User: The target is an IrrE N-terminal-like domain-containing protein from Bacteroidota.

Target sequence: MNSIQHAQNLLSEIGWESPSDFTLLEIANYLNINIKEVPISGSQGRILINGNSAIITIDSGLTHEGKKNFVIAHEIGHFLMHKSLISIFSDTEKTLSDWHTKGPHENEANSFATELLMPFVAFKSFINKKKLSLNLIEKASEYFNTSILATFLRYVDIGDFPAMVVYMENNKIIWKKHSHDFPLTFLNIGSQVPEYTVAGDYFTRGNREEKPEKIEAIEWFANDFNIKYNKNLILWEQCYKVSSKGLISCIWTE

Starting minibinder sequence: SREERFREILEEIREAIEKGPPDSENVKRIIKLLAELKKVARGNPENQEKLKKIYEAVHKYMEKR

This is the structural model for those sequences.
């Protein structure tokens, strides 16, 4: 059974159909998992498994509810899928800002957490017959109690419109994730953020726009060989600060 | 009948809540019964209202743990 199936089976077993049915704390209670918030260093969360029970410890300094929920759901994933493989889990950081650096078991726990918090059927129902917009993502984030980044990544994975997220630090592209149907995909990872994009404007002039802006696709994708077939393509772009260092660009088609 | 099954499950949940403080076995049993009750109640407005009330009771029971 894969990580997504584990999450789906849990939600089916408890009769979950929407976030109003059970809080994440109540799901943990069902699994005989106690959750404690204490100051911890070196990680955002830990799990101690003892037979058919466990204690999840969450860093009390983690104040964002959506990020906290993801850490809890991630540790529940370890409880259900990895209990027999590891007697002690020690995690350094469990934010989506580190998406690309996780090992196989951490990737499974992240996939489990995503499905548990934003199940395929519920997410598709929520976005049905709605155009992609940041307002849609903000409302989904509130409904599922997830961060903007986690919610947009879910949309990239299963949404109805082509979309991409680009994560940046210090005016450099660190990683990207795109929907399978996004028309342009090549970015030089590690290169400087293109100057004439919303993200480029943020890093060079410190501007923060509260609304999406239209940009020409060539401003982001000049090095993609398919740009010659998409020279007149217009994209929407909007940025979000996701940490003290991290900026994301949310990019989608019309 | 679905009505008879609904009443049977609802009574089982009520009895389990009344038998004392929640432990992991009781919470697990009650939530599984609640999931079945929800399936049986589908499409019946009177049973949907009763389902809402028992949900509230189950949530309060879980808070005591």
């Amino acid at each position: 059974m894969n990580s997504i199936q584990h999450a789906q089976n849990l939600l089916s077993e408890i009769g979950w159909e929407s976030p109003s049915d059970f809080t994440l704390l109540e799901i943990a209670n069902y699994l005989n998992i106690n959750i404690k918030e204490v100051p911890i260093s070196g990680s955002q969360g830990r799990i101690l498994i003892n037979g058919n029970s466990a204690i999840i410890t969450i860093d009390s300094g983690l104040t964002h509810e959506g990020k906290k929920n993801f850490v809890i759901a991630h540790e529940i994933g370890h409880f259900l899928m990895h209990k027999s493989l590891i007697s002690i889990f020690s995690d350094t950081e469990k934010t989506l800002s580190d998406w690309h650096t996780k090992g196989p078991h951490e990737n499974e726990a992240n996939s489990f957490a995503t499905e548990l918090l934003m199940p395929f059927v519920a997410f598709k129902s929520f976005i049905n017959k709605k155009k992609l917009s940041l307002n849609l993502i903000e409302k989904a984030s509130e409904y599922f109690n997830t961060s903007i980044l986690a919610t947009f990544l879910r949309y990239v994975d299963i949404g109805d419109f082509p979309a991409m997220v680009v994560y940046m630090e210090n005016n450099k592209i660190i990683w990207k994730k795109h929907s399978h149907d996004f028309p342009l995909t090549f970015l030089n990872i590690g290169s400087q953020v293109p100057e004439y994009t919303v993200a480029g404007d943020y890093f060079t002039r410190g501007n923060r726009e509260e609304k999406p802006e239209k940009i020409e696709a060539i401003e982001w994708f000049a090095n993609d060989f398919n740009i010659k077939y998409n020279k007149n393509l217009i994209l929407w772009e909007q940025c979000y600060k996701v940490s003290s260092k991290g900026l994301i660009s949310c990019i989608w088609t019309e | 009948s679905r009505e008879e099954r609904f009443r049977e499950i609802l009574e089982e949940i009520r009895e389990a809540i009344e038998k004392g403080p929640p432990d992991s076995e009781n919470v697990k049993r009650i939530i599984k019964l609640l999931a079945e009750l929800k399936k049986v109640a589908r499409g019946n407005p009177e049973n949907q209202e009763k389902l809402k009330k028992i949900y509230e009771a189950v949530h309060k029971y879980m808070e005591k743990r």

Model: All structures and binding effects here are computed predictions, not experimental measurements.

User: Binder K38, in helix 2, hydrogen bonds to the backbone of target G15, lies against E17 and forms salt bridges with E17 and D21. What does K38Q do?

Model: Predicted binding is reduced. The binder adopts a different pose, with Q38 resting on target N29 and hydrogen bonding to its backbone. Glutamine has no charge to pair with the acidic E17 and D21, which probably costs the original pose an anchor. The starting sequence remains the working design.

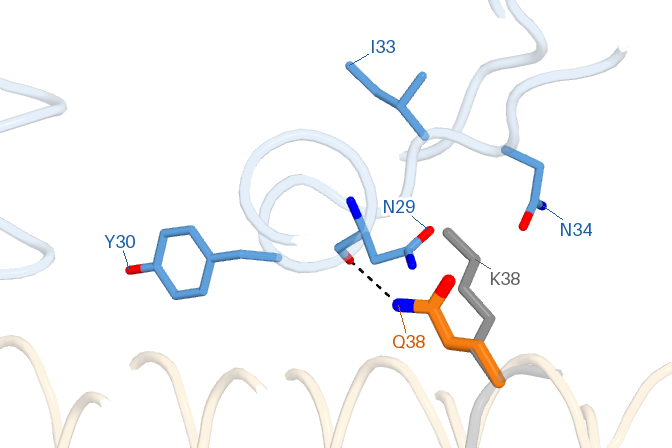
K38Q near target N29, Y30, I33 and N34, with the old binder laid onto the new pose; in close-ups the old side chain is gray, the new one orange and target residues blue. The close-ups each come from a single predicted structure, whose polar contacts are dashed; only those that persist from model to model count as bonds in the text.

User: What about K38R at that same acidic patch?

Model: It is predicted to weaken binding sharply. R38 keeps the lysine's contacts, and binder H59 gains a hydrogen bond to the target's S20 backbone. However, binder S24 and K32 stop packing against target N32 and E13, and binder M62 loses its backbone hydrogen bond to target N29. The larger charged group may nudge this particular binder out of alignment. K38 stays.

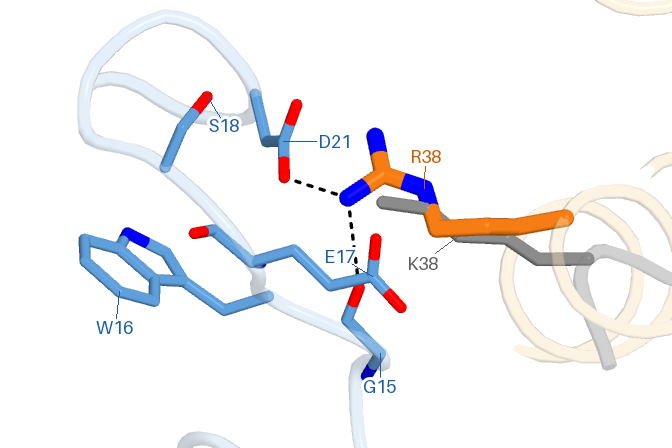
K38R with target G15, W16, E17, S18 and D21.

User: And K38L, replacing the lysine that reaches G15, E17 and D21 with a hydrophobic side chain?

Model: Predicted affinity falls. The pose changes, and L38 ends up against target N29. Leucine can supply neither salt bridges nor a side-chain hydrogen bond, so it seems unable to hold the acidic patch. The edit is dropped.

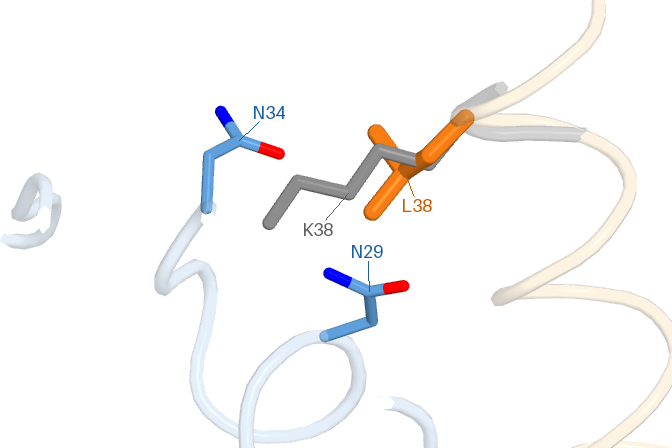
K38L near target N29 and N34, with the old binder laid onto the new pose.

User: Binder A35, also in helix 2, only grazes target E13, I14 and G15. How does A35L fare?

Model: Predicted binding is greatly reduced. L35 merely brushes target S12, E13 and G15. Binder H59 gains a bond to the target's S20 backbone but stops packing on F22, while binder K32 no longer lies against E13 and binder M62 loses its backbone bond to N29. There is probably too little room for leucine, so alanine is kept.

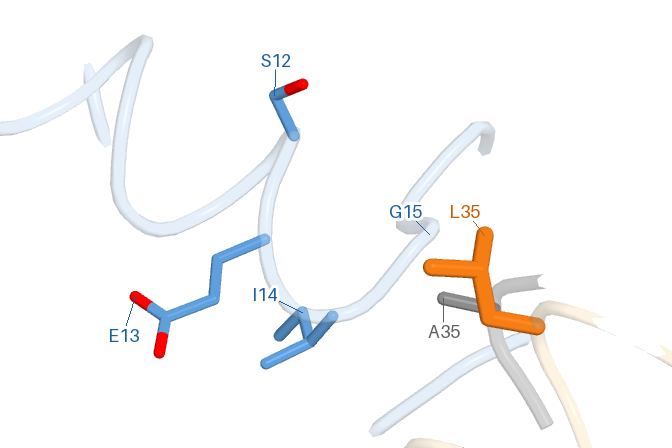
A35L with target S12, E13, I14 and G15.

User: Binder V27, earlier in that helix, makes faint contact with target N29 and Y30. What happens with V27I?

Model: Predicted binding is improved, and this variant becomes the working design. I27 still touches those residues only lightly. Binder K32 now packs against target Y30 instead of E13, and binder M62 loses contact with target N29. The contacts do not clearly explain the gain, though isoleucine's extra carbon and greater tendency to form a helix may help.

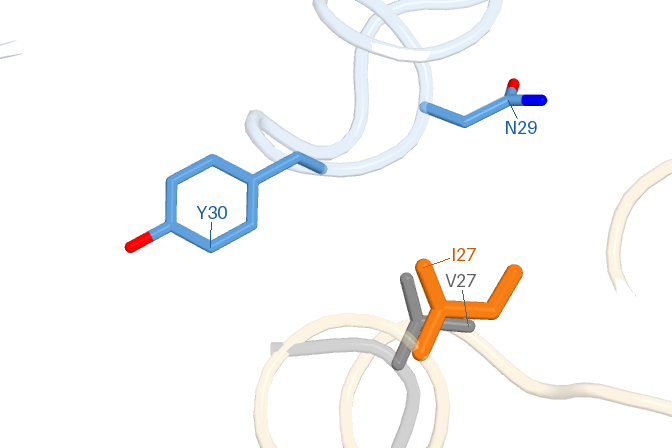
V27I with target N29 and Y30.

User: Binder L34, in helix 2, rests against target F22. What is the effect of L34N?

Model: This edit is predicted to weaken binding. N34 has no lasting contact with the target. Nearby, binder K38 loses its hold on target E17, and binder K32 slips from Y30 back to E13. New hydrogen bonds from binder Y55 and R65 to target S20 and N29 do not make up for it. A short polar amide is probably a poor cover for a phenyl ring, and L34 stays.

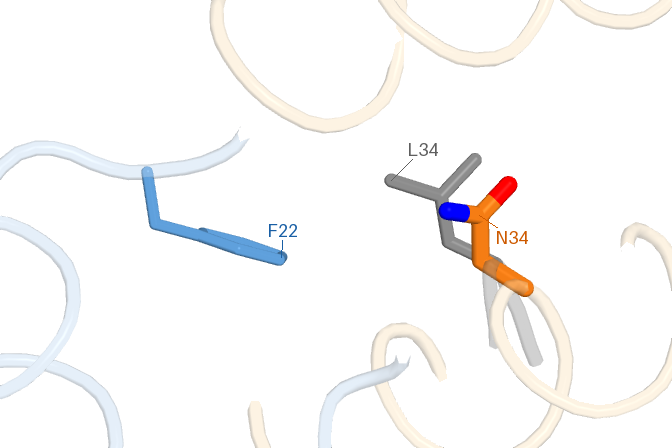
L34N with target F22.

User: Binder K32, in helix 2, forms a salt bridge with target E13 and lies against Y30. What does K32L do?

Model: Predicted affinity rises. L32 keeps the contact with Y30, although the salt bridge is gone, as is a hydrogen bond from binder R65 to target N32. A nonpolar partner for the tyrosine ring is apparently worth more than this charge pair, which may be weakened by exposure to water. The working design now carries V27I+K32L.

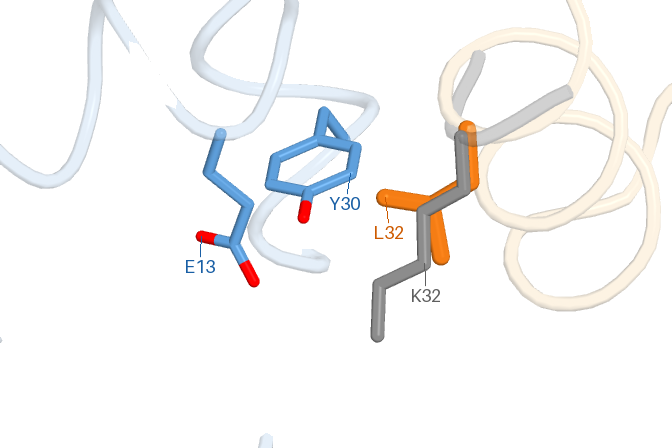
K32L with target E13 and Y30.

User: One helical turn away, binder K28 also lies against target Y30. How about K28H?

Model: Predicted binding is essentially unchanged. H28 still packs on Y30 and adds a hydrogen bond to its backbone, while binder S24 gains one to the backbone of target N29. Those bonds may do little more than replace bonds to water. The working design keeps K28.

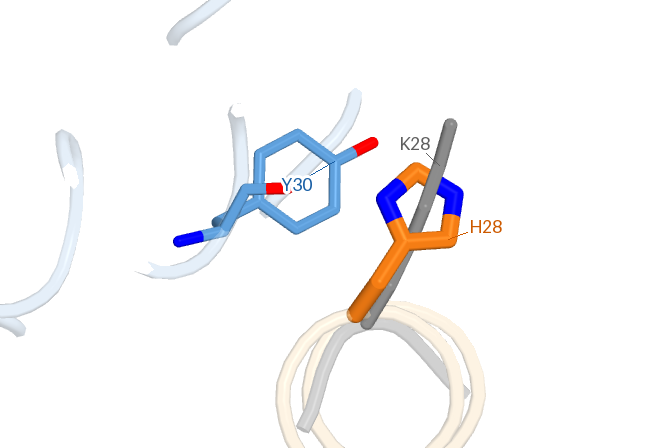
K28H with target Y30.

User: Binder K38 still engages target G15, E17 and D21. What comes of K38N?

Model: Predicted affinity falls steeply. No reliable pose emerges, so there are no new contacts to interpret. Asparagine is short and neutral, and presumably cannot span the acidic patch as lysine does. It is not carried forward.

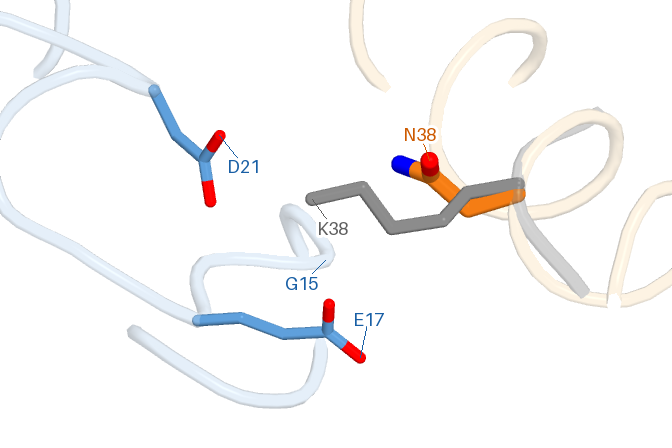
K38N with target G15, E17 and D21, the variant laid onto the earlier design's pose.

User: And K38I, putting a branched side chain in place of that lysine?

Model: It is predicted to weaken binding greatly. I38 only rests against target D21, and its neighbors change partners. Binder I31 and A35 leave target I14 for E26 and F22 respectively, binder L34 comes off F22, and binder R42 settles against E17. As with the other uncharged replacements, losing the salt bridges seems to unsettle the wider interface. The lysine remains.

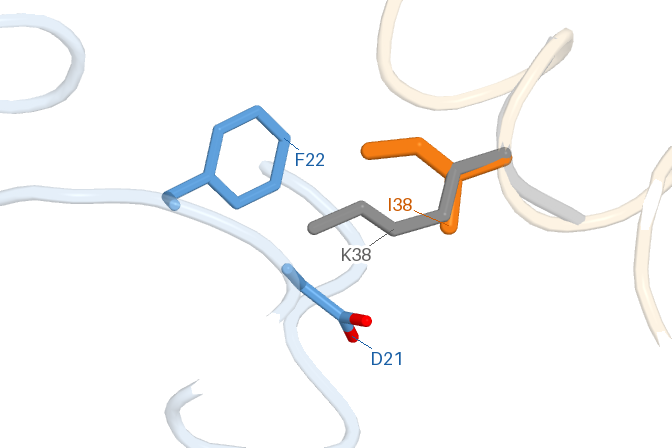
K38I with target D21 and F22, the old binder laid onto the new pose.

User: In the working design, binder I27 now sits against target N29. What does I27E do?

Model: Predicted binding is much reduced. E27 hardly reaches N29, and binder S24 stops packing against target N32. Glutamate probably loses nonpolar contact while bringing a negative charge toward an already acidic surface. I27 is retained.

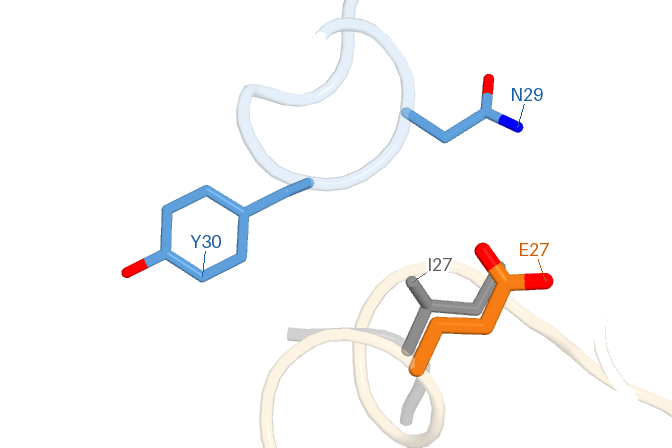
I27E with target N29 and Y30.

User: Returning to binder K28 and its contact with target Y30, what about K28F?

Model: Predicted affinity falls a long way. F28 still packs on Y30 and no other contact changes, so the contacts do not explain the drop. Since histidine is tolerated, neither a ring nor the loss of lysine is enough to account for it. The position may need some polar character. K28 stays.

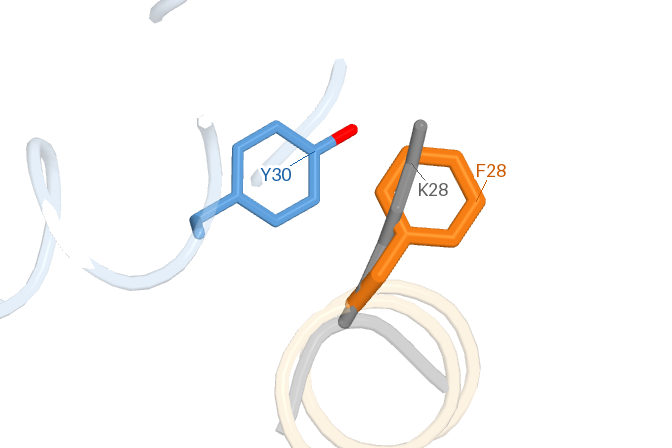
K28F with target Y30.

User: Binder S24, near the start of helix 2, touches target N32 and hydrogen bonds to it. How does S24F fare?

Model: It is predicted to strengthen binding. F24 gives up the hydrogen bond but spreads across target N29, N32, I33 and N34, while binder M62 loses contact with target F22. The broad ring likely covers surface that serine cannot reach, and even asparagines offer flat faces to pack against. The working design becomes S24F+V27I+K32L.

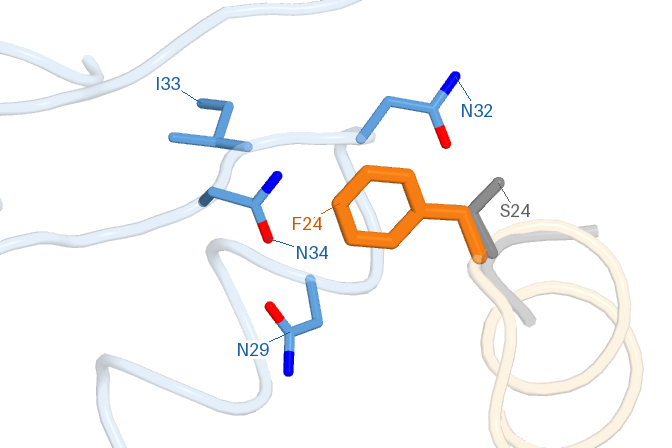
S24F with target N29, N32, I33 and N34.

User: Binder I31, in the middle of helix 2, nestles against target I14, F22 and Y30. What happens with I31M?

Model: Predicted affinity holds about level. M31 keeps those partners and also reaches target E26, and binder M62 regains F22. This hydrophobic patch seems to accept either side chain, with methionine's longer reach perhaps offset by the cost of ordering it. The working design keeps I31.

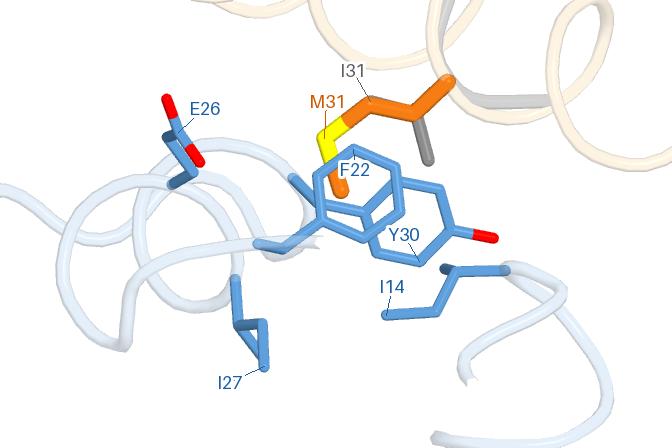
I31M with target I14, F22, E26, I27 and Y30.

User: Binder K38 has the same contacts with target G15, E17 and D21 as before. What does K38R do in the current working design?

Model: This time predicted binding is practically unchanged. R38 reproduces the backbone hydrogen bond and salt bridges without disturbing other contacts. The same edit is very costly in the starting design, so the edits at 24, 27 and 32 may steady the binder enough to accommodate it, though none can be singled out. With nothing gained, K38 stays.

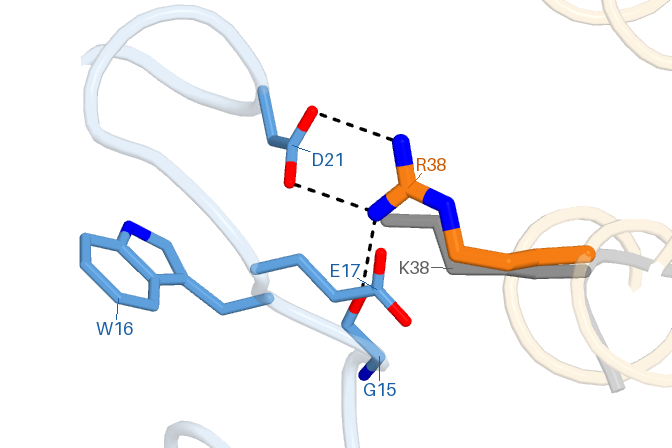
K38R with target G15, W16, E17 and D21.

User: In helix 3, binder H59 packs against target F22 and E26, and hydrogen bonds to E26 and the D21 backbone. What about H59F?

Model: Predicted binding is severely reduced. The pose shifts, leaving F59 against target L25. Binder M62 and R65 pick up contacts with target N29, but binder F24 loses N29, I33 and N34. Phenylalanine lacks the ring nitrogens that make histidine's hydrogen bonds, which probably help position helix 3. H59 is kept.

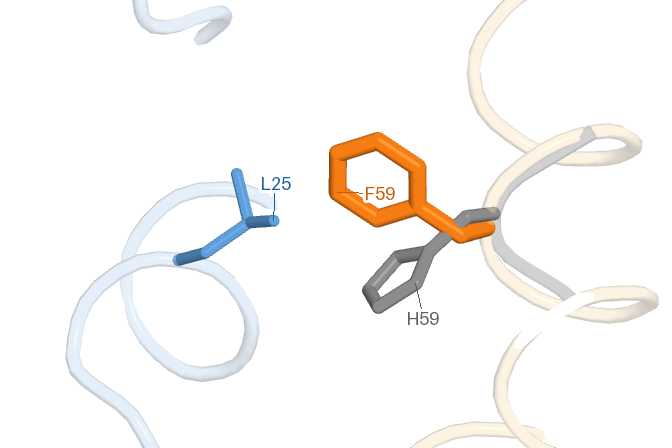
H59F with target L25, the old binder laid onto the new pose.

User: Binder R65, in the C-terminal loop, hydrogen bonds to target N34. What is the effect of R65P?

Model: Predicted affinity falls. P65 makes no persistent contact with the target. Proline has neither arginine's reach nor its hydrogen bond donors, which likely explains the loss. R65 remains.

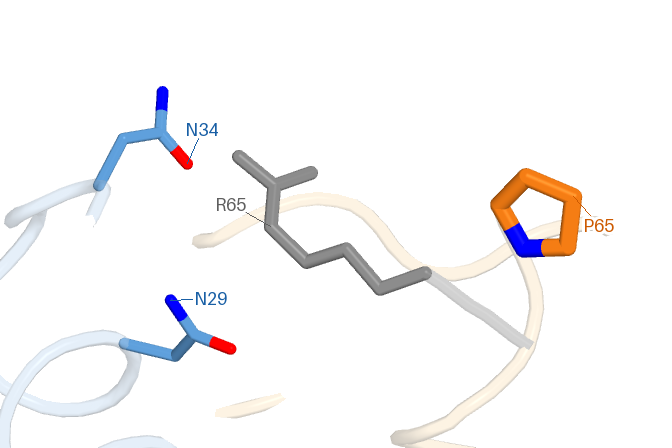
R65P with target N29 and N34.

User: Which design is best overall?

Model: It is S24F+V27I+K32L, with predicted binding greatly improved over the start and a confidently modelled interface.

Final sequence: SREERFREILEEIREAIEKGPPDFENIKRIILLLAELKKVARGNPENQEKLKKIYEAVHKYMEKR

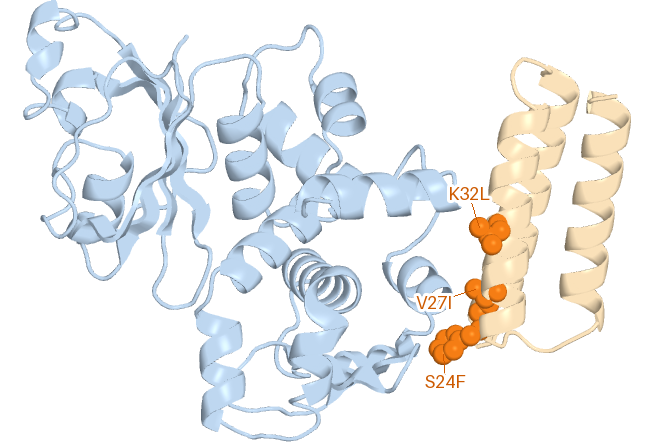
The final complex, with the target pale blue, the binder pale orange and side chains that differ from the start shown as orange spheres.

User: What does this target want from a binder?

Model: The predictions favor nonpolar packing along helix 2, held in place by well-positioned polar groups. Binder I31 or M31, L32 and L34 cover the patch formed by target I14, F22 and Y30. Isoleucine at binder position 27 sits against target N29, and an aromatic ring at 24 extends the contact over N32 to N34. Position 35 does better small, and 28 accepts lysine or histidine.

The target's acidic side calls for a long positive side chain at binder position 38, facing E17 and D21. Lysine is the safer choice, because tolerance of arginine depends on the rest of the binder. Histidine at 59 is favored for its hydrogen bonds to target D21 and E26, and arginine at 65 for its reach to N34.

The predictions argue against uncharged residues at 38, extra bulk at 35, a negative charge at 27, a short polar residue at 34, phenylalanine at 28 or 59, and proline at 65.